Student: The target is the Defence against restriction A C-terminal domain-containing protein from Porcincola intestinalis, possibly just one domain of it. Where does our nanobody sit?

Target: MNRYYSILRPVSISTFPDRIHITRFRNYDYQTEVPEIQRAAWGYFETPDKLTEQECYRYDLVEGAKRLEEDECD

Starting nanobody: QVQLQESGGGLVQPGGSLRLSCAASGSNISNYIMGWYRQPPGKQREWVATISKSGSTKYADSVKGRFAISRDNAKNTVYLQMNDLKPEDTAVYYCNALYGTHESWGQGTQVTVSS

Predicted starting complex, target first:
């Protein structure tokens, strides 16, 4: 599972193209520092899809560390 | 807000088949990403399958080739066809709907695969 942090705005499902299968998302109450990307973000989503650099740039996303479905994170 | 109700769970022998249904009400699901998730006994809930607004499907590796997700927007319903069932498929199966900044879950249906 691939994680992408939204650095300029909260995640809204309708802003992404149909081919991106979002399986999980979380929006923070406030813009929050994210150590693994060394930047602040408004939230993240997860997808089985690998996004291109162009897609990350277009949608203001920063790729995080890969997630497995059995990762703790509750 | 959309409300989701799963059905079709039950007890089945290994190698058997089962079809789950997720009936939606309160909103039209045509603009939603729909998904199936499962929670095995004593484990965290895990992703099983998703179907996009246009009908594109993706599956977890553990179910690929055995399970098929589909949607019938006219009936406001999503299905999960489960074939070649294995004991490790034993879980509560949940339907899920994503739209905008919202996420909706059904109550779950129990699937038990045992001899």
């Amino acid at each position: 599972m691939n994680r992408y942090y939204s650095i300029l705005r909260p995640v809204s499902i309708s802003t992404f193209p149909d081919r991106i299968h979002i399986t999980r998302f979380r929006n923070y109450d406030y813009q929050t520092e994210v150590p693994e990307i060394q930047r602040a973000a408004w939230g993240y989503f997860e997808t089985p899809d690998k996004l291109t650099e162009q897609e990350c740039y277009r949608y203001d996303l920063v790729e995080g560390a890969k997630r497995l479905e059995e990762d703790e994170c509750d | 807000q959309v409300q989701l109700q799963e059905s079709g769970g039950g007890l089945v022998q290994p190698g058997g088949s089962l079809r789950l249904s997720c009936a939606a009400s309160g909103s039209n699901i045509s603009n939603y990403i729909m998904g199936w998730y499962r929670q095995p006994p004593g484990k965290q809930r895990e992703w099983v399958a998703t179907i996009s607004k246009s009908g594109s499907t993706k599956y977890a590796d553990s179910v690929k080739g055995r399970f098929a997700i589909s949607r019938d927007n006219a009936k406001n319903t999503v299905y999960l066809q489960m074939n070649d069932l294995k004991p490790e498929d034993t879980a509560v199966y949940y339907c899920n709907a994503l739209y905008g900044t919202h996420e909706s879950w059904g109550q779950g249906t129990q699937v038990t695969v045992s001899s």

Tutor: On a strand and the neighbouring loops and helix. These structures and outcomes are all computed, with no binder made or tested. Numbering runs sequentially along each chain, not by an antibody scheme. The binder's CDR2 meets target D18, H21 and D49, CDR1 touches target I13, and CDR3 covers target S12, I13, I22 and F25. Framework Y37 and W47 lie against target T23.

Student: Each step mutates the best design so far, the parent. Would I regret ordering S54→G?

Tutor: Not really; predicted binding is about the same. This CDR2 serine's side-chain hydrogen bond to target D18 goes, but the backbone bond stays, so the hydroxyl seems dispensable. The parent is kept.

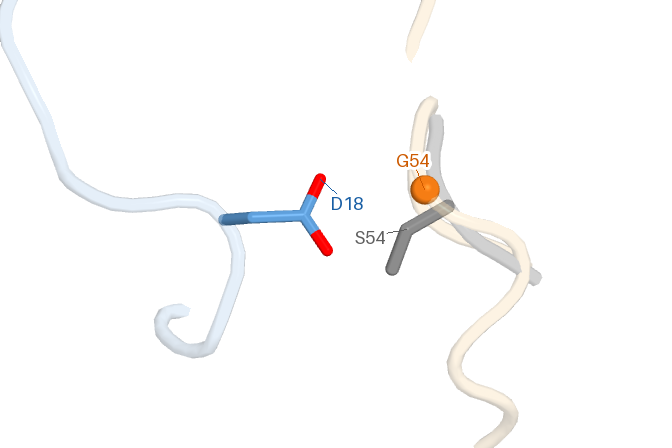
S54→G beside target D18, with the old side chain gray, the new one orange and target residues blue. In every panel, a dashed line is a polar contact in that particular model; the text counts only contacts that most of the models share.

Student: Does K58→L tend to improve or spoil binding?

Tutor: It is predicted to spoil it badly. In CDR2, lysine rests against target H21 and forms a salt bridge with target D49. Leucine cannot pair with that charge, and lies against target W42 in a different pose. The charge may help hold the binder in place.

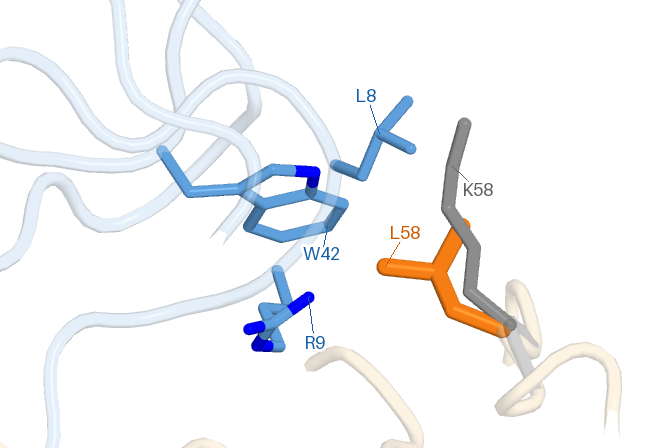
K58→L with target L8, R9 and W42, the old binder overlaid on the new pose.

Student: Is the binder improved by I33→T with I51→Q?

Tutor: It appears not; modelled binding is far worse, with no reliable placement. CDR1's I33 has a hydrophobic contact with target I13, while CDR2's I51 only grazes target H21. Polar replacements might weaken that contact or unsettle the fold.

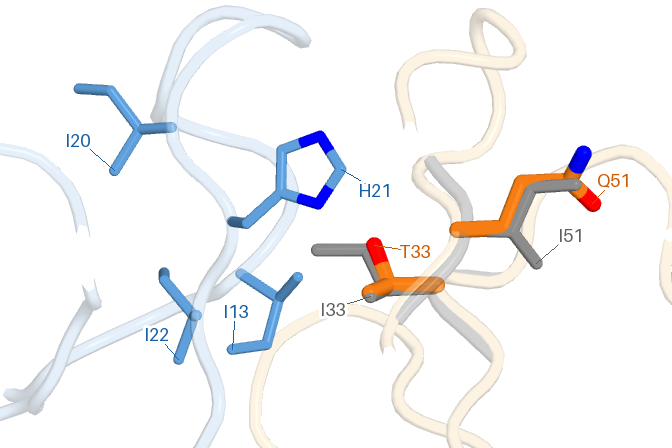
I33→T and I51→Q overlaid on the parent's pose, near target I13, I20, H21 and I22.

Student: Weaker or stronger: S52→L with T101→V?

Tutor: Much weaker in the prediction, with no convincing pose. Leucine cannot supply the hydrogen bond from CDR2's S52 to target D18, and valine removes a CDR3 hydroxyl beside target S12. Either could be responsible.

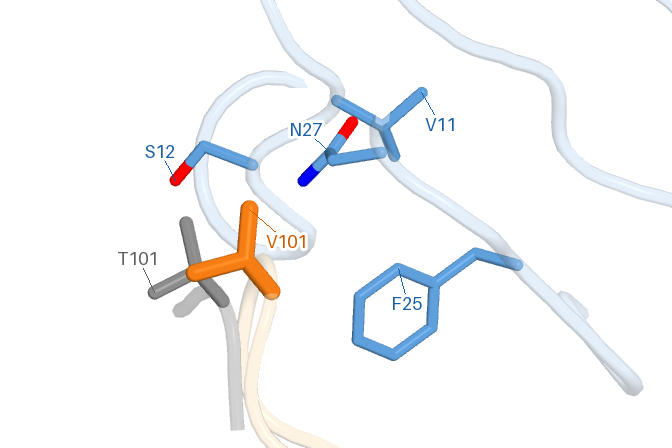
T101→V overlaid on the parent's pose, near target V11, S12, F25 and N27.

Student: Does K58→R favour binding or disfavour it?

Tutor: It favours predicted binding, and this becomes the parent. Arginine keeps the salt bridge to target D49 and the contact with target H21. It also packs against target P48 and hydrogen-bonds to the backbone of target R19. Its broad guanidinium group probably helps by offering more donors with the same charge.

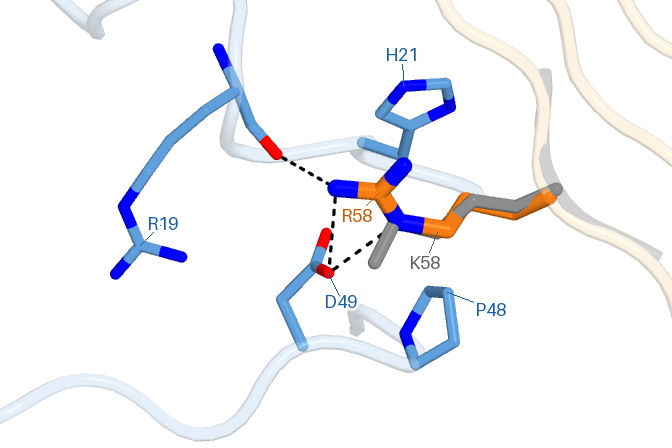
K58→R with target R19, H21, P48 and D49.

Student: Is the variant with Y99→W and E103→Q predicted to bind more strongly?

Tutor: No, it appears comparable, so neither is kept. In CDR3, position 99 still only brushes target I13, and 103 still lies against target F25. Framework R45, E46 and W47 gain contacts with target C73, E70 and E69 respectively, without evident benefit.

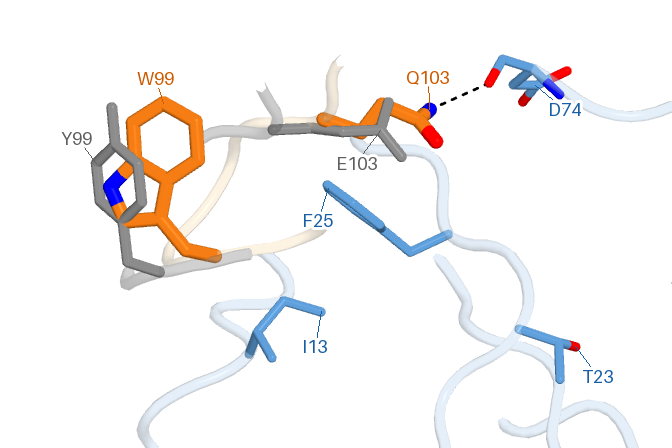
Y99→W and E103→Q with target I13, T23, F25 and D74.

Student: Would I regret ordering S52→W with R58→V?

Tutor: Probably; predicted binding gets worse. The hydrogen bonds to target D18 and R19 go, as does the salt bridge. In a different pose, tryptophan meets target R9, P10 and W42, and valine meets target L8. That packing apparently cannot replace the polar contacts.

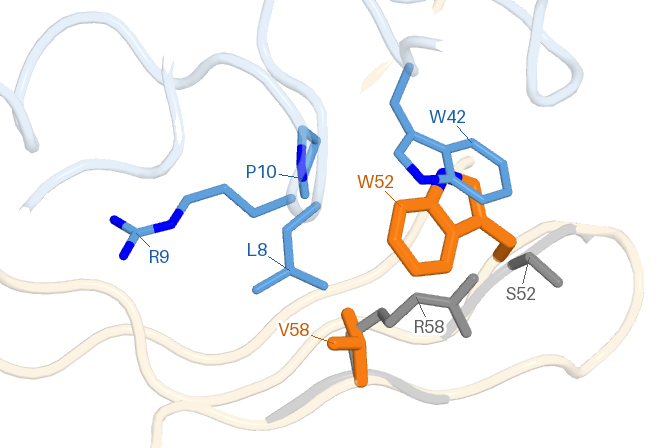
S52→W and R58→V with target L8, R9, P10 and W42, the old binder overlaid on the new pose.

Student: Does G100→K tend to improve or spoil binding?

Tutor: It spoils modelled binding severely. This CDR3 position keeps its backbone bond to target I13, but binder T50 and S52 lose contacts with target H21, and binder R58 loses its bond to target R19. Accommodating a long side chain in place of glycine may strain the fit at CDR2.

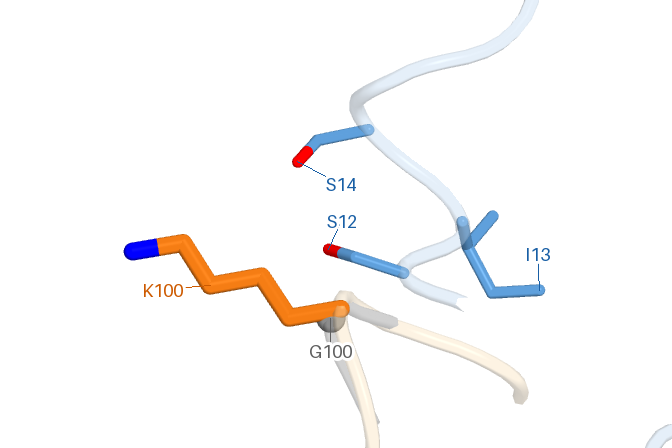
G100→K with target S12, I13 and S14.

Student: Is the binder improved by S54→G with Y99→W?

Tutor: It appears not; predicted binding hardly changes. Glycine retains the backbone bond to target D18, and tryptophan scarcely reaches target I13. Losing the hydroxyl at 54, and binder S52's packing against target H21, seems tolerable.

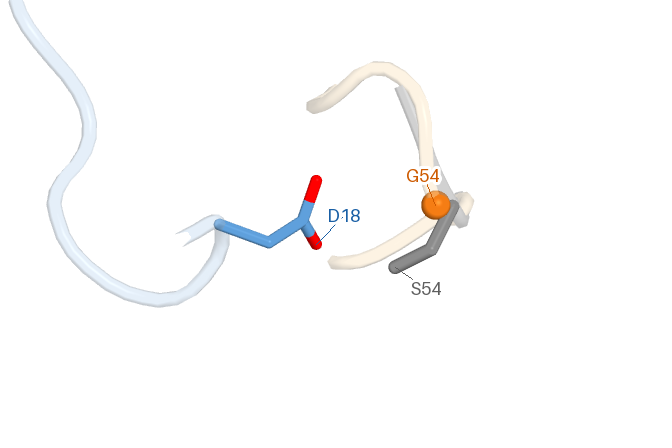
S54→G beside target D18, the old binder overlaid on the new pose.

Student: Weaker or stronger: S54→A with S56→N?

Tutor: Far weaker, as modelled. CDR2's S56 bonds to target H21 through backbone and side chain, whereas asparagine bonds to target D18, where alanine keeps only its backbone bond. The pose shifts, binder T50 and S52 lose contacts with target H21, and binder R58 lets go of target R19. Glycine's harmlessness at 54 casts suspicion on asparagine, but doesn't clear alanine.

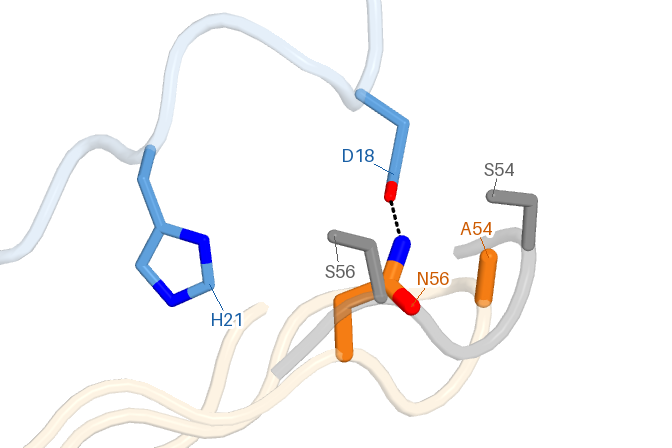
S54→A and S56→N with target D18 and H21.

Student: Does Y99→W alone favour binding or disfavour it?

Tutor: Neither, the prediction suggests. Both rings make only glancing contact with target I13, so the larger one presumably has little to grip.

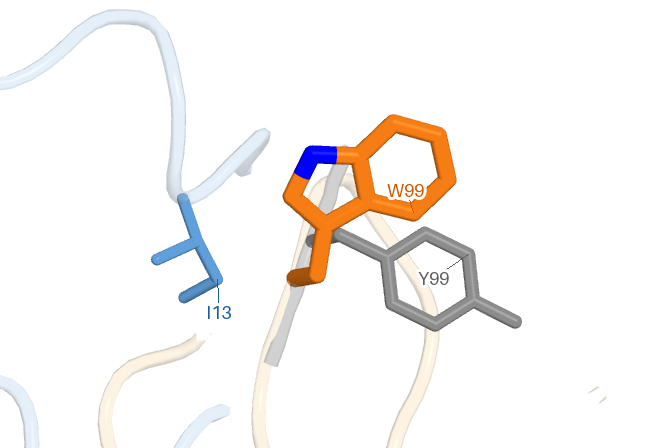
Y99→W beside target I13.

Student: Is the variant with Y32→M and E103→Q predicted to bind more strongly?

Tutor: Yes, it is, and both mutations join R58 in the parent. Glutamine still packs against target F25 and now hydrogen-bonds to its backbone; an amide can donate where glutamate cannot. CDR1's position 32 has no lasting target contact before or after. The new bond may help, but it is absent when E103→Q accompanies Y99→W, so the credit belongs to the pair.

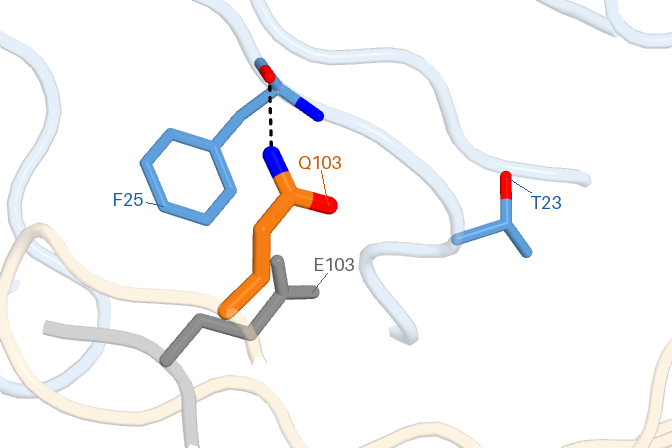
E103→Q with target T23 and F25.

Student: Would I regret ordering R58→L with L98→Y?

Tutor: Probably; computed binding falls sharply, and no dependable pose emerges. Leucine gives up arginine's salt bridge and hydrogen bond. CDR3's L98 nestles among target I13, I22, T23 and F25, where tyrosine may be too bulky, though losing arginine could be enough.

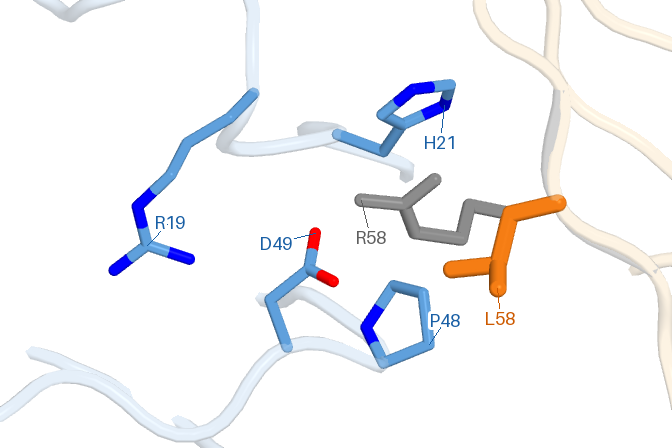
R58→L overlaid on the parent's pose, near target R19, H21, P48 and D49.

Student: Does S52→T with R58→H tend to improve or spoil binding?

Tutor: It is predicted to spoil it greatly, leaving the placement uncertain. Histidine is shorter than arginine and mostly neutral, so probably a poor partner for target D49. Threonine keeps a hydroxyl, but its methyl might crowd target D18 or H21.

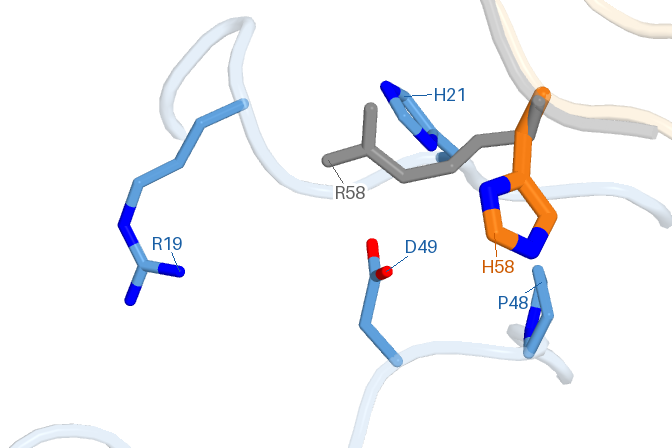
R58→H with target R19, H21, P48 and D49.

Student: Is the current parent improved by S54→G?

Tutor: It appears not; expected binding is similar, and serine stays. Again the backbone bond to target D18 survives. Framework Y37 picks up a contact with target D71, to no clear effect.

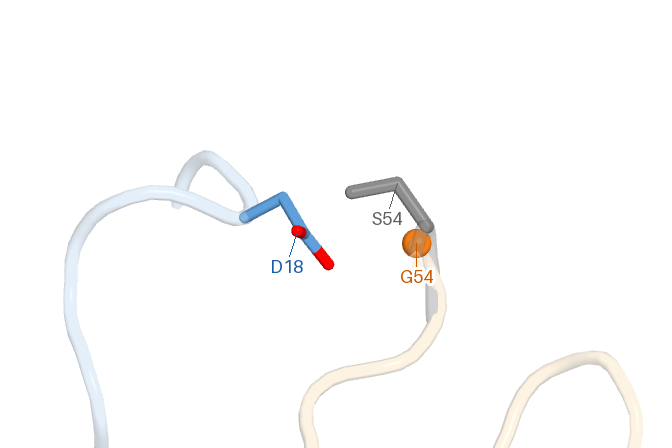
S54→G beside target D18.

Student: Weaker or stronger: K53→D with L98→F?

Tutor: Much weaker by prediction, without a trustworthy pose. CDR2's K53 bonds to target D18 through its backbone, so aspartate could bring like charges together. Phenylalanine may also overfill leucine's place by target I13, I22 and F25. The effects can't be separated.

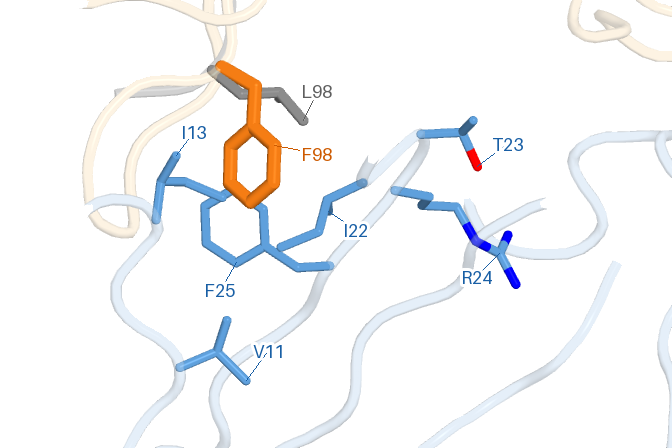
L98→F overlaid on the parent's pose, near target I13, I22, T23 and F25.

Student: Does S56→Y favour binding or disfavour it?

Tutor: It disfavours predicted binding. Tyrosine leans on target H21 but loses serine's hydrogen bonds to it. Binder T50 and R58 also lose their bonds to target H21 and R19 respectively, although binder K53 gains packing against target D18. A small residue seems to let CDR2 sit closely.

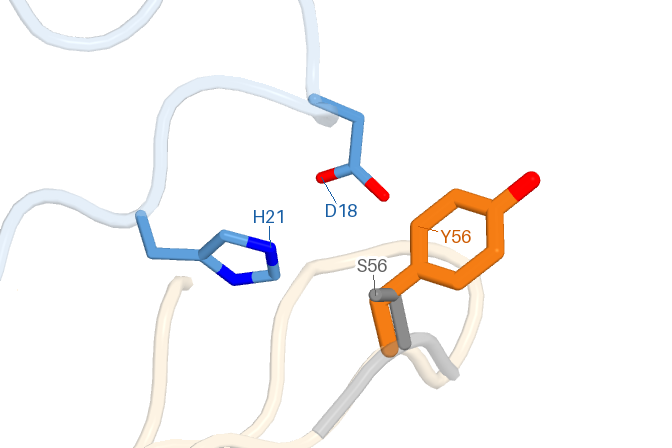
S56→Y with target D18 and H21.

Student: Which design comes out best?

Tutor: The one carrying Y32→M, K58→R and E103→Q. It is predicted to bind better than the start, with moderate confidence in its interface.

Final nanobody: QVQLQESGGGLVQPGGSLRLSCAASGSNISNMIMGWYRQPPGKQREWVATISKSGSTRYADSVKGRFAISRDNAKNTVYLQMNDLKPEDTAVYYCNALYGTHQSWGQGTQVTVSS

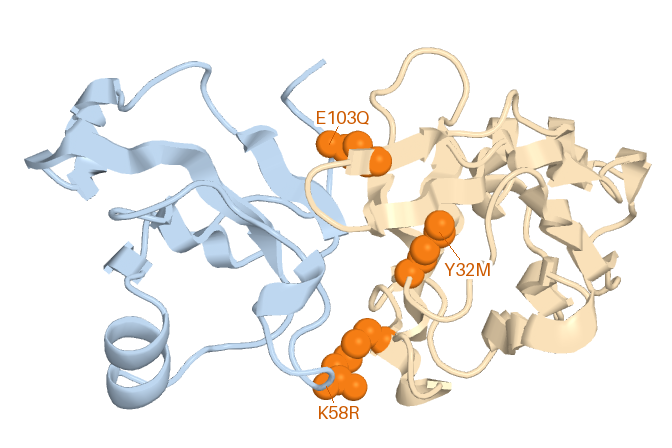
The final complex, with the target pale blue, the binder pale orange and the side chains from Y32→M, K58→R and E103→Q as orange spheres.

Student: So what does this target want from a binder?

Tutor: The predictions favour a close, polar CDR2. That means a long, positive side chain at 58, preferably arginine, for target D49 and R19, and small hydroxyl residues at 50, 52 and 56 for target D18 and H21. Of those small residues, only 56 is mutated alone.

They also favour glycine at binder 100, and M32 together with Q103. Aliphatic I33 and L98 seem to suit the patch around target I13, though that rests on paired mutations, and framework Y37 and W47 supply contacts whose importance is unexplored. Binder 54 tolerates glycine and 99 tolerates tryptophan, without gain. The predictions argue against removing the charge at binder 58 or adding bulk at 56 or 100, and, less certainly, against larger residues at 52, aromatics at 98 or an acid at 53.